# Fitting a helical minibinder to cytochrome c

How can a small protein grip a surface that mixes greasy side chains with charged and polar ones? It must cover the nonpolar parts without stranding polar groups away from water. Here that surface is largely helical and belongs to cytochrome c from an Acidobacteriota bacterium.

Target sequence: MTRSLAGWTVAIVVGTGTLAAAQKVVGPEEFDRAMKTIGAALEGVEEALGSASYVEAKTPLALARQVLASTRPEWETDGQRDAVRMNREAVAALDALDEALSATTVDVAAVAAVLGDVTRACDACHATYREGDPQTGYRIRSTVSSGTPK

Starting binder, 91 residues: ESPFKKFLLEKFREMVKSVKKFVKKLLKKNPSKKAKKYEEFFEMAMDVLPLLFEARVEGDDEDEEELLRFMGRIWKVMKRFANFLQRKVSQ

This is the structural model for those sequences.
Amino acid sequence: MTRSLAGWTVAIVVGTGTLAAAQKVVGPEEFDRAMKTIGAALEGVEEALGSASYVEAKTPLALARQVLASTRPEWETDGQRDAVRMNREAVAALDALDEALSATTVDVAAVAAVLGDVTRACDACHATYREGDPQTGYRIRSTVSSGTPK
Amino acid sequence: ESPFKKFLLEKFREMVKSVKKFVKKLLKKNPSKKAKKYEEFFEMAMDVLPLLFEARVEGDDEDEEELLRFMGRIWKVMKRFANFLQRKVSQ
Repeated sequence: MTRSLAGWTVAIVVGTGTLAAAQKVVGPEEFDRAMKTIGAALEGVEEALGSASYVEAKTPLALARQVLASTRPEWETDGQRDAVRMNREAVAALDALDEALSATTVDVAAVAAVLGDVTRACDACHATYREGDPQTGYRIRSTVSSGTPK
Repeated sequence: ESPFKKFLLEKFREMVKSVKKFVKKLLKKNPSKKAKKYEEFFEMAMDVLPLLFEARVEGDDEDEEELLRFMGRIWKVMKRFANFLQRKVSQ
């Protein structure tokens, strides 16, 4: 299998055989990959926190934060103002966690509190926009999904 | 499509290729069950970060300075991840 940068772009073009009302660079499949990447990164964070490896938690945390923040423009393009706000709040919670982990002496209670804030922020968006389960896979609810003419 | 955006995309793709080469070499030298888990995670990240960067470059009205800052943040994350992997597999 070639590892060139061009392969996936060609596959996407070949695979679109319908009147896709919006040919987004980040469609449902790409968004799912972003969410799975964030989930895997946060598992890495929690694993590091469980071992009291606070400095090592910051790398997967930075990845999760950057991937999550990078999905915000797609919500903005779709006009989903609540999703944009929830995205900003979740990113802010991740930044607060990174700040708590940056302390010279890490306050475990403060980290736990901010981790709770991260969980709540993620859950809030998921309660509105996500459906499915780990067994069958997650997706954006059809009632709020991007069905705009874009 | 501005020449600047084309330059950024090419530069970014070179950076991704360089990081991928470094990580592949690192994981070859340190085979383990733990290294395989990190490889899978790395591949997920290297699939999604370029996609999100390309989407921002293609569909934005942002000025060149903002695109450079965005690219810089992505690069910093990729470098930190590569260094993280080096520490984890060398232990």

All structures and binding changes here are a model's predictions, not observations. Each round tests a substitution in the binder against the parent, the best design so far.

## The binder's helices opposite target L63

Problem: Would L49→S make the binder better?

Solution: Probably not; it looks worse. In the parent, L49 on helix 2 rests against target L63 and V67. The variant cannot be placed reliably, but a small, polar serine presumably covers this greasy patch poorly.

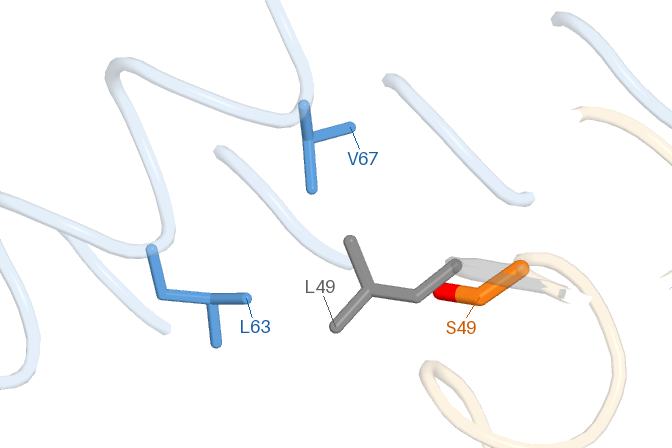
L49→S laid onto the parent's pose near target L63 and V67, with the old side chain gray, the new one orange and target residues blue. Here and below, any dashes link polar atoms that lie close in one sampled model; the text counts only contacts that most of the models share.

Problem: Does the V77→Y variant bind more tightly than the parent?

Solution: No, less tightly, by prediction. V77 on helix 3 nestles among target A62, L63 and Q66. Tyrosine may be too bulky there, though the variant's position is too uncertain to confirm it.

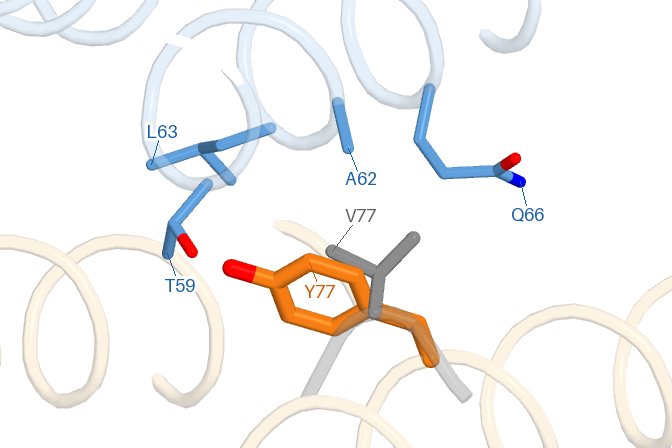
V77→Y with target T59, A62, L63 and Q66.

Problem: Is A45→L an upgrade over the parent?

Solution: No, it's a predicted downgrade. A45 on helix 2 meets target L63 with just a methyl group. The variant finds no dependable binding arrangement, perhaps because leucine holds the helices apart.

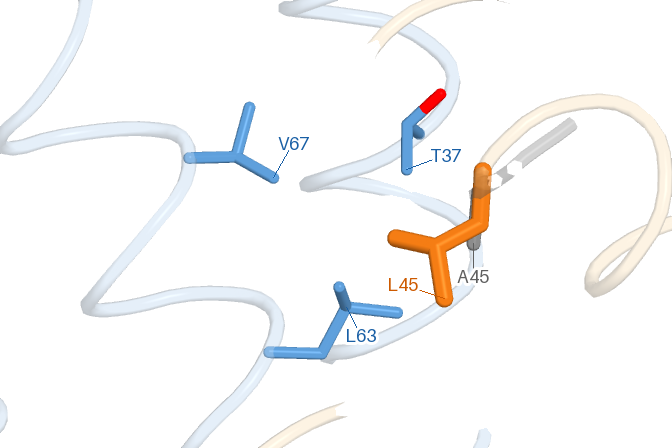
A45→L on the parent's pose, near target T37, L63 and V67.

Problem: What's F84→Y likely to do to binding?

Solution: Likely enhance it greatly, and this variant becomes the parent. On helix 3, F84 lies against target E56 and T59, whereas tyrosine lies against T59 and P60. Binder V48 also trades target T37 for R33, while binder V77 and F81 leave target A62 and T59, respectively. An aromatic ring suits proline's nonpolar surface, so better seating may explain the gain; no hydrogen bond from the new hydroxyl appears.

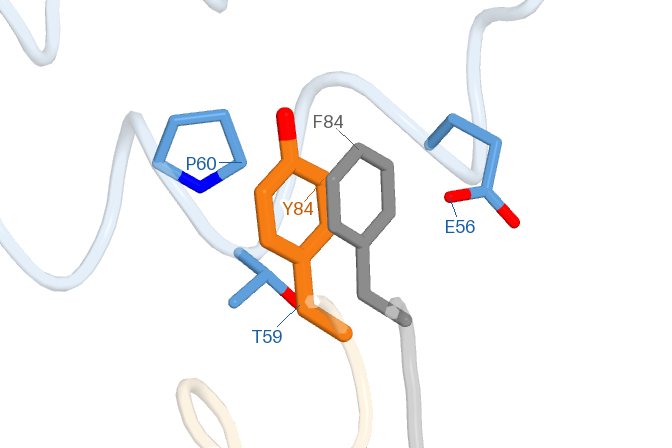
F84→Y with target E56, T59 and P60.

Problem: How does binding shift, if at all, with A45→L in this new parent?

Solution: It is predicted to shift sharply downward. Again alanine's contact with target L63 gives way to an uncertain placement, reinforcing the inference that space here is tight.

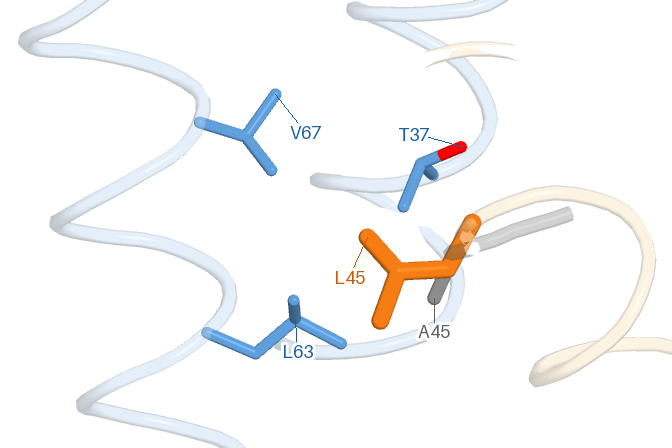
A45→L on the Y84 parent's pose, near target T37, L63 and V67.

## Around target E56, T59 and P73

Problem: Would the K88→L variant outcompete the parent for the target?

Solution: No, it is expected to lose heavily. K88 on helix 3 only grazes target E56 in this parent, and leucine makes no lasting contact. Binder Y84 slips from target T59 and P60 to E56, and binder R73 approaches the like-charged target R65. The positive charge may help keep the helix aligned.

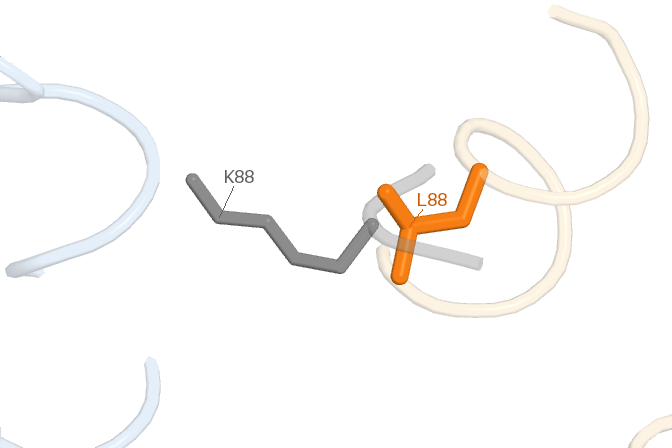
K88→L with the parent laid onto the new pose and no target residue close enough to draw.

Problem: Would R56→D make the binder better?

Solution: Probably not; it looks far worse. Binder R56 on helix 2 just brushes target P73, and the variant has no trustworthy pose. So light a contact does not explain the drop, though charge reversal might contribute.

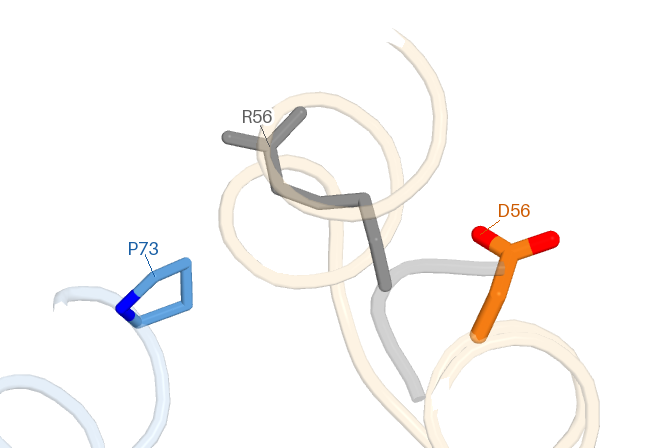
R56→D on the parent's pose, near target P73.

Problem: Does the F81→Y variant bind more tightly than the parent?

Solution: No, much less tightly in the model. F81 on helix 3 leans on target L63, but tyrosine moves to T59. Its hydroxyl may be unwelcome beside the leucine, drawing the ring away.

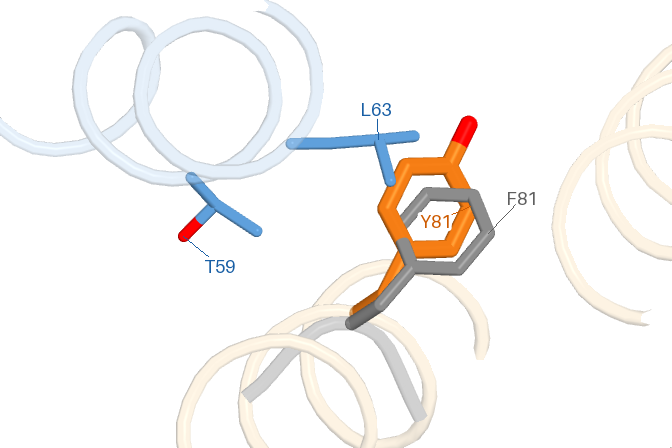
F81→Y with target T59 and L63.

## Polar surroundings and outlying positions

Problem: Is F70→Y an upgrade over the parent?

Solution: Yes, it's a predicted upgrade, and it is carried forward. F70 on helix 3 simply rests against target S70, whereas tyrosine hydrogen-bonds to it. Binder R80 also gains a hydrogen bond to the backbone of target K58. The added hydroxyl probably pays because it finds a polar partner.

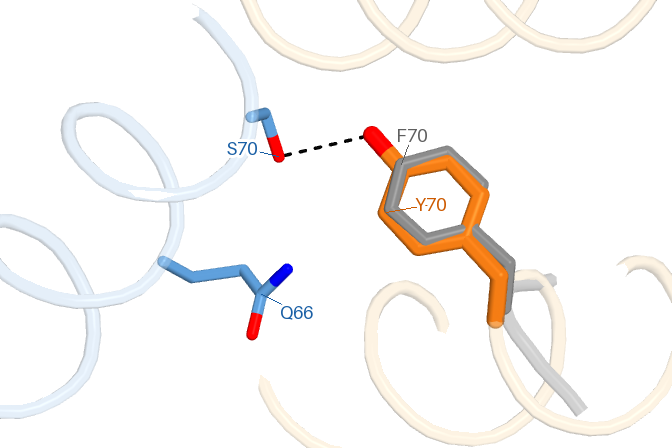
F70→Y with target Q66 and S70.

Problem: What's M44→E likely to do to binding?

Solution: Likely diminish it. M44 on helix 2 lies along target K36. Glutamate instead forms a salt bridge with target R33, and binder R80 loses its hydrogen bond. An exposed charge pair may be worth less than methionine's nonpolar contact.

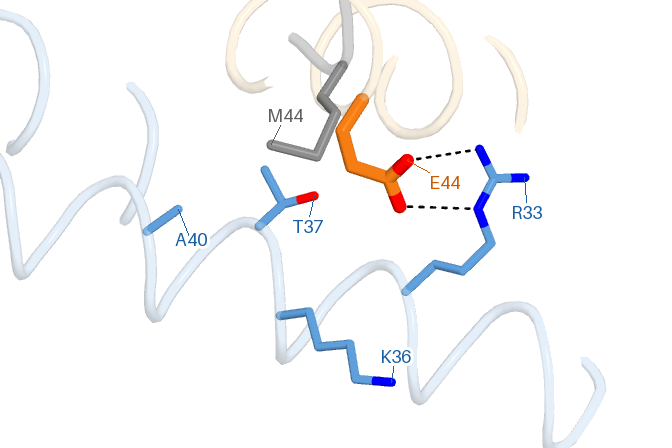
M44→E with target R33, K36, T37 and A40.

Problem: How does binding shift, if at all, with E10→Q?

Solution: No real shift is predicted, so the parent stays. Neither side chain on helix 1 keeps contact with the target, which probably makes this charge dispensable.

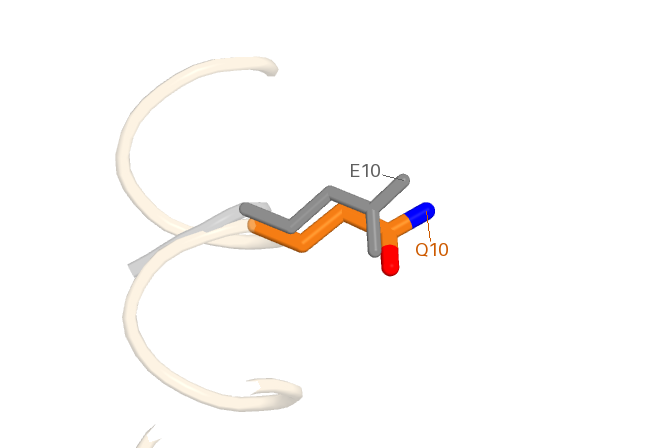
E10→Q, with no target residue close enough to draw.

Problem: Would the R73→K variant outcompete the parent?

Solution: Plausibly not; they look evenly matched in the model. On helix 3, both residues are positive and merely skim target Q66, so little changes.

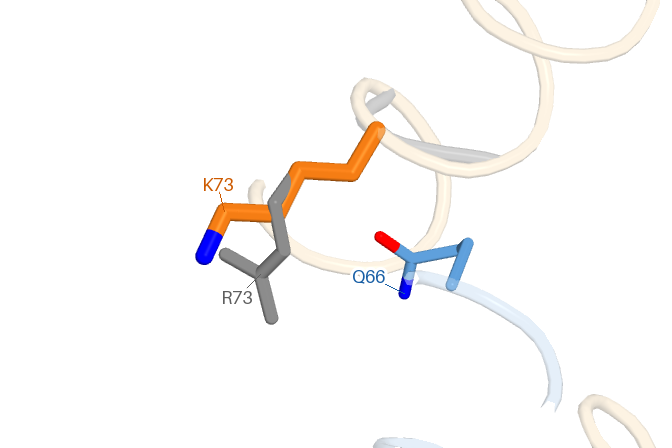
R73→K with target Q66.

Problem: Would R80→P make the binder better?

Solution: Probably not; it looks unchanged. Proline gives up arginine's hydrogen bond to the target K58 backbone and most of its contact with T59. Binder V77 gains target A62 and binder Y84 gains target E56, perhaps compensating. Proline usually strains a helix, so this tolerance in helix 3 deserves caution.

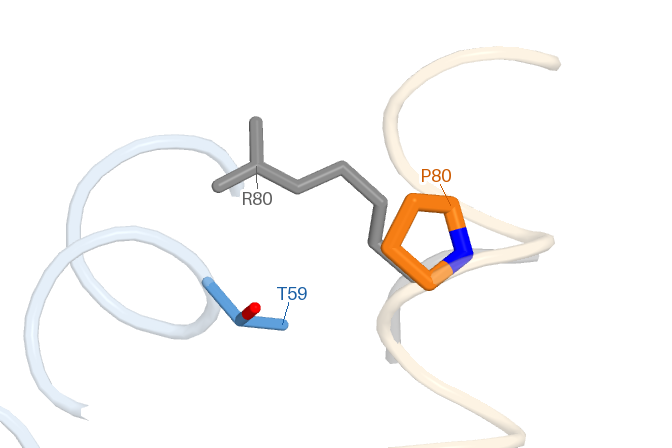
R80→P near target T59, with the parent laid onto the new pose.

## The nonpolar center and its border

Problem: Does the L49→V variant bind more tightly than the parent?

Solution: No, about as tightly, by prediction. Valine reaches target L63 and V67 only lightly, and binder A45 loses its contact with L63. Set beside the serine result, this suggests that nonpolar character matters more here than full reach.

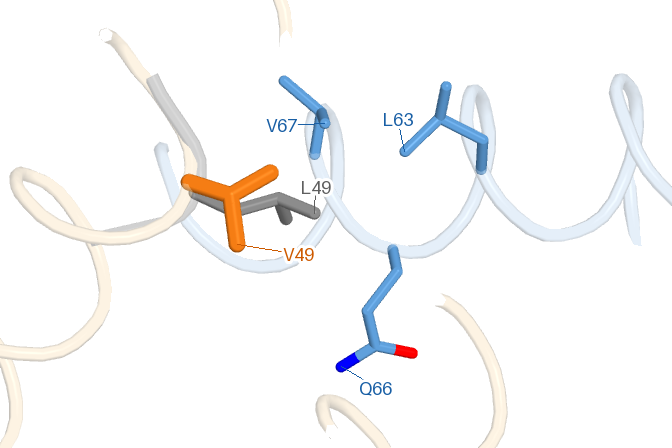
L49→V with target L63, Q66 and V67.

Problem: Is F81→L an upgrade over the parent?

Solution: Yes, it's a computed upgrade, and the variant becomes the parent. Leucine keeps the contact with target L63 that tyrosine lost, and binder M44 now reaches target A40. A smaller, wholly nonpolar side chain may let the helices settle more snugly.

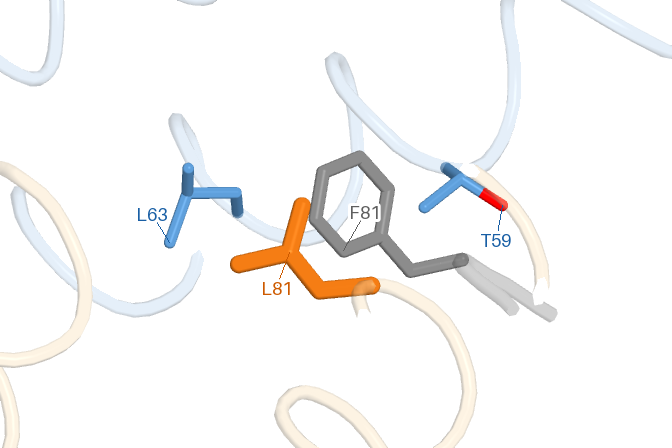
F81→L with target T59 and L63.

Problem: What's V48→Q likely to do to binding?

Solution: Likely diminish it greatly. V48 on helix 2 fits among target R33, A34, T37 and V67. Glutamine hydrogen-bonds to the A34 backbone but lets go of T37 and V67. Salt bridges from binder D47 to target R33 and binder K88 to target E56 also vanish. The new bond apparently cannot repay the lost fit.

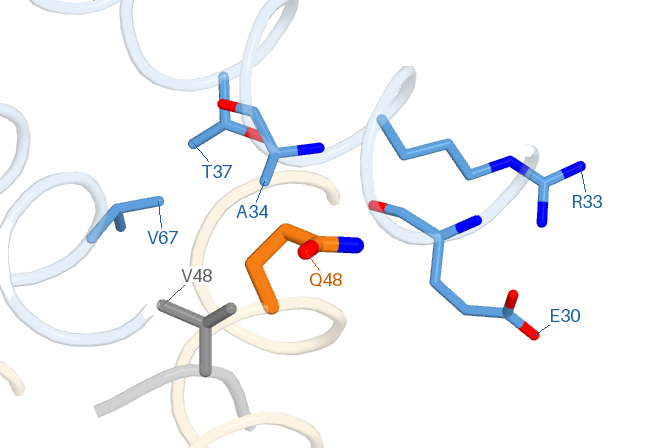
V48→Q with target E30, R33, A34, T37 and V67.

Problem: How does binding shift, if at all, with D61→E?

Solution: It holds about level in the prediction. Neither acid in this binder loop engages the target steadily. Binder D47 gains side-chain packing with target R33 while binder K88 loses its salt bridge, suggesting that the bridge itself is not essential.

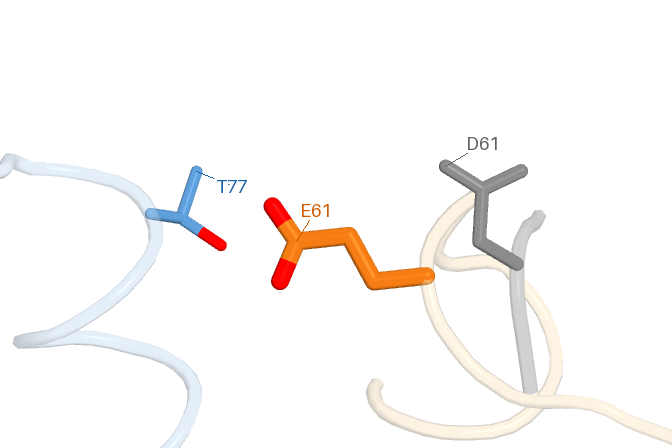
D61→E with target T77.

Problem: Would the K88→R variant outcompete the parent?

Solution: Plausibly not; they are modelled as evenly matched. Lysine's salt bridge with target E56 becomes a glancing contact with arginine. Unlike leucine, arginine keeps a positive charge nearby, which may be enough.

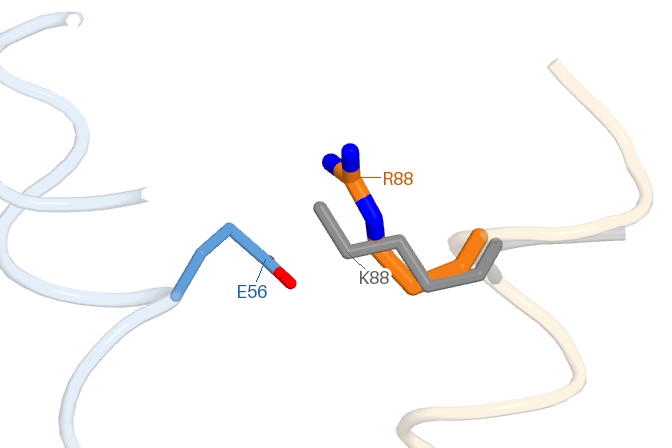
K88→R with target E56.

## What this target wants from a binder

The best design carries F84→Y + F70→Y + F81→L. It is predicted to bind far better than the start, with a confidently modelled interface.

Final sequence: ESPFKKFLLEKFREMVKSVKKFVKKLLKKNPSKKAKKYEEFFEMAMDVLPLLFEARVEGDDEDEEELLRYMGRIWKVMKRLANYLQRKVSQ

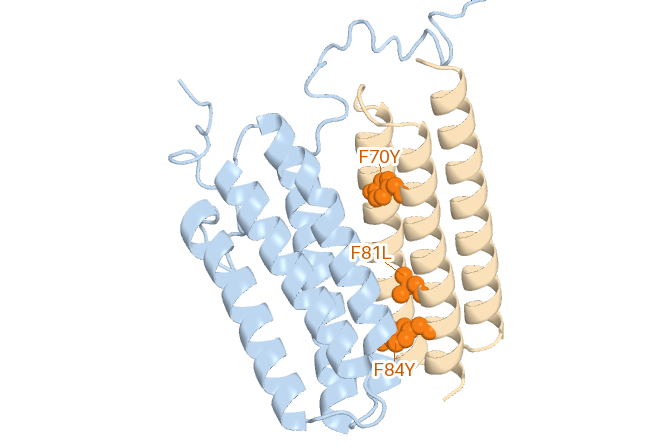
The final complex, with the target pale blue, the binder pale orange and side chains that differ from the start as orange spheres.

The predictions favor a closely fitted nonpolar center over target L63 and V67. On the binder, that means a tiny A45, compact V48 and V77, leucine or valine at 49, and leucine at 81, with methionine at 44 along target K36, T37 and A40. Binder F41 and L52 extend this surface, though neither is varied here.

Around that center, they favor binder Y84 against target T59 and P60, binder Y70 bonding to target S70, and a positive residue at 88 near target E56. Binder R56 is best kept, for unclear reasons, while 10, 61, 73 and 80 tolerate the substitutions tried.

They disfavor extra bulk at binder 45 or 77, polar groups at 48, 49 or 81, and giving up nonpolar contact for a new salt bridge or hydrogen bond.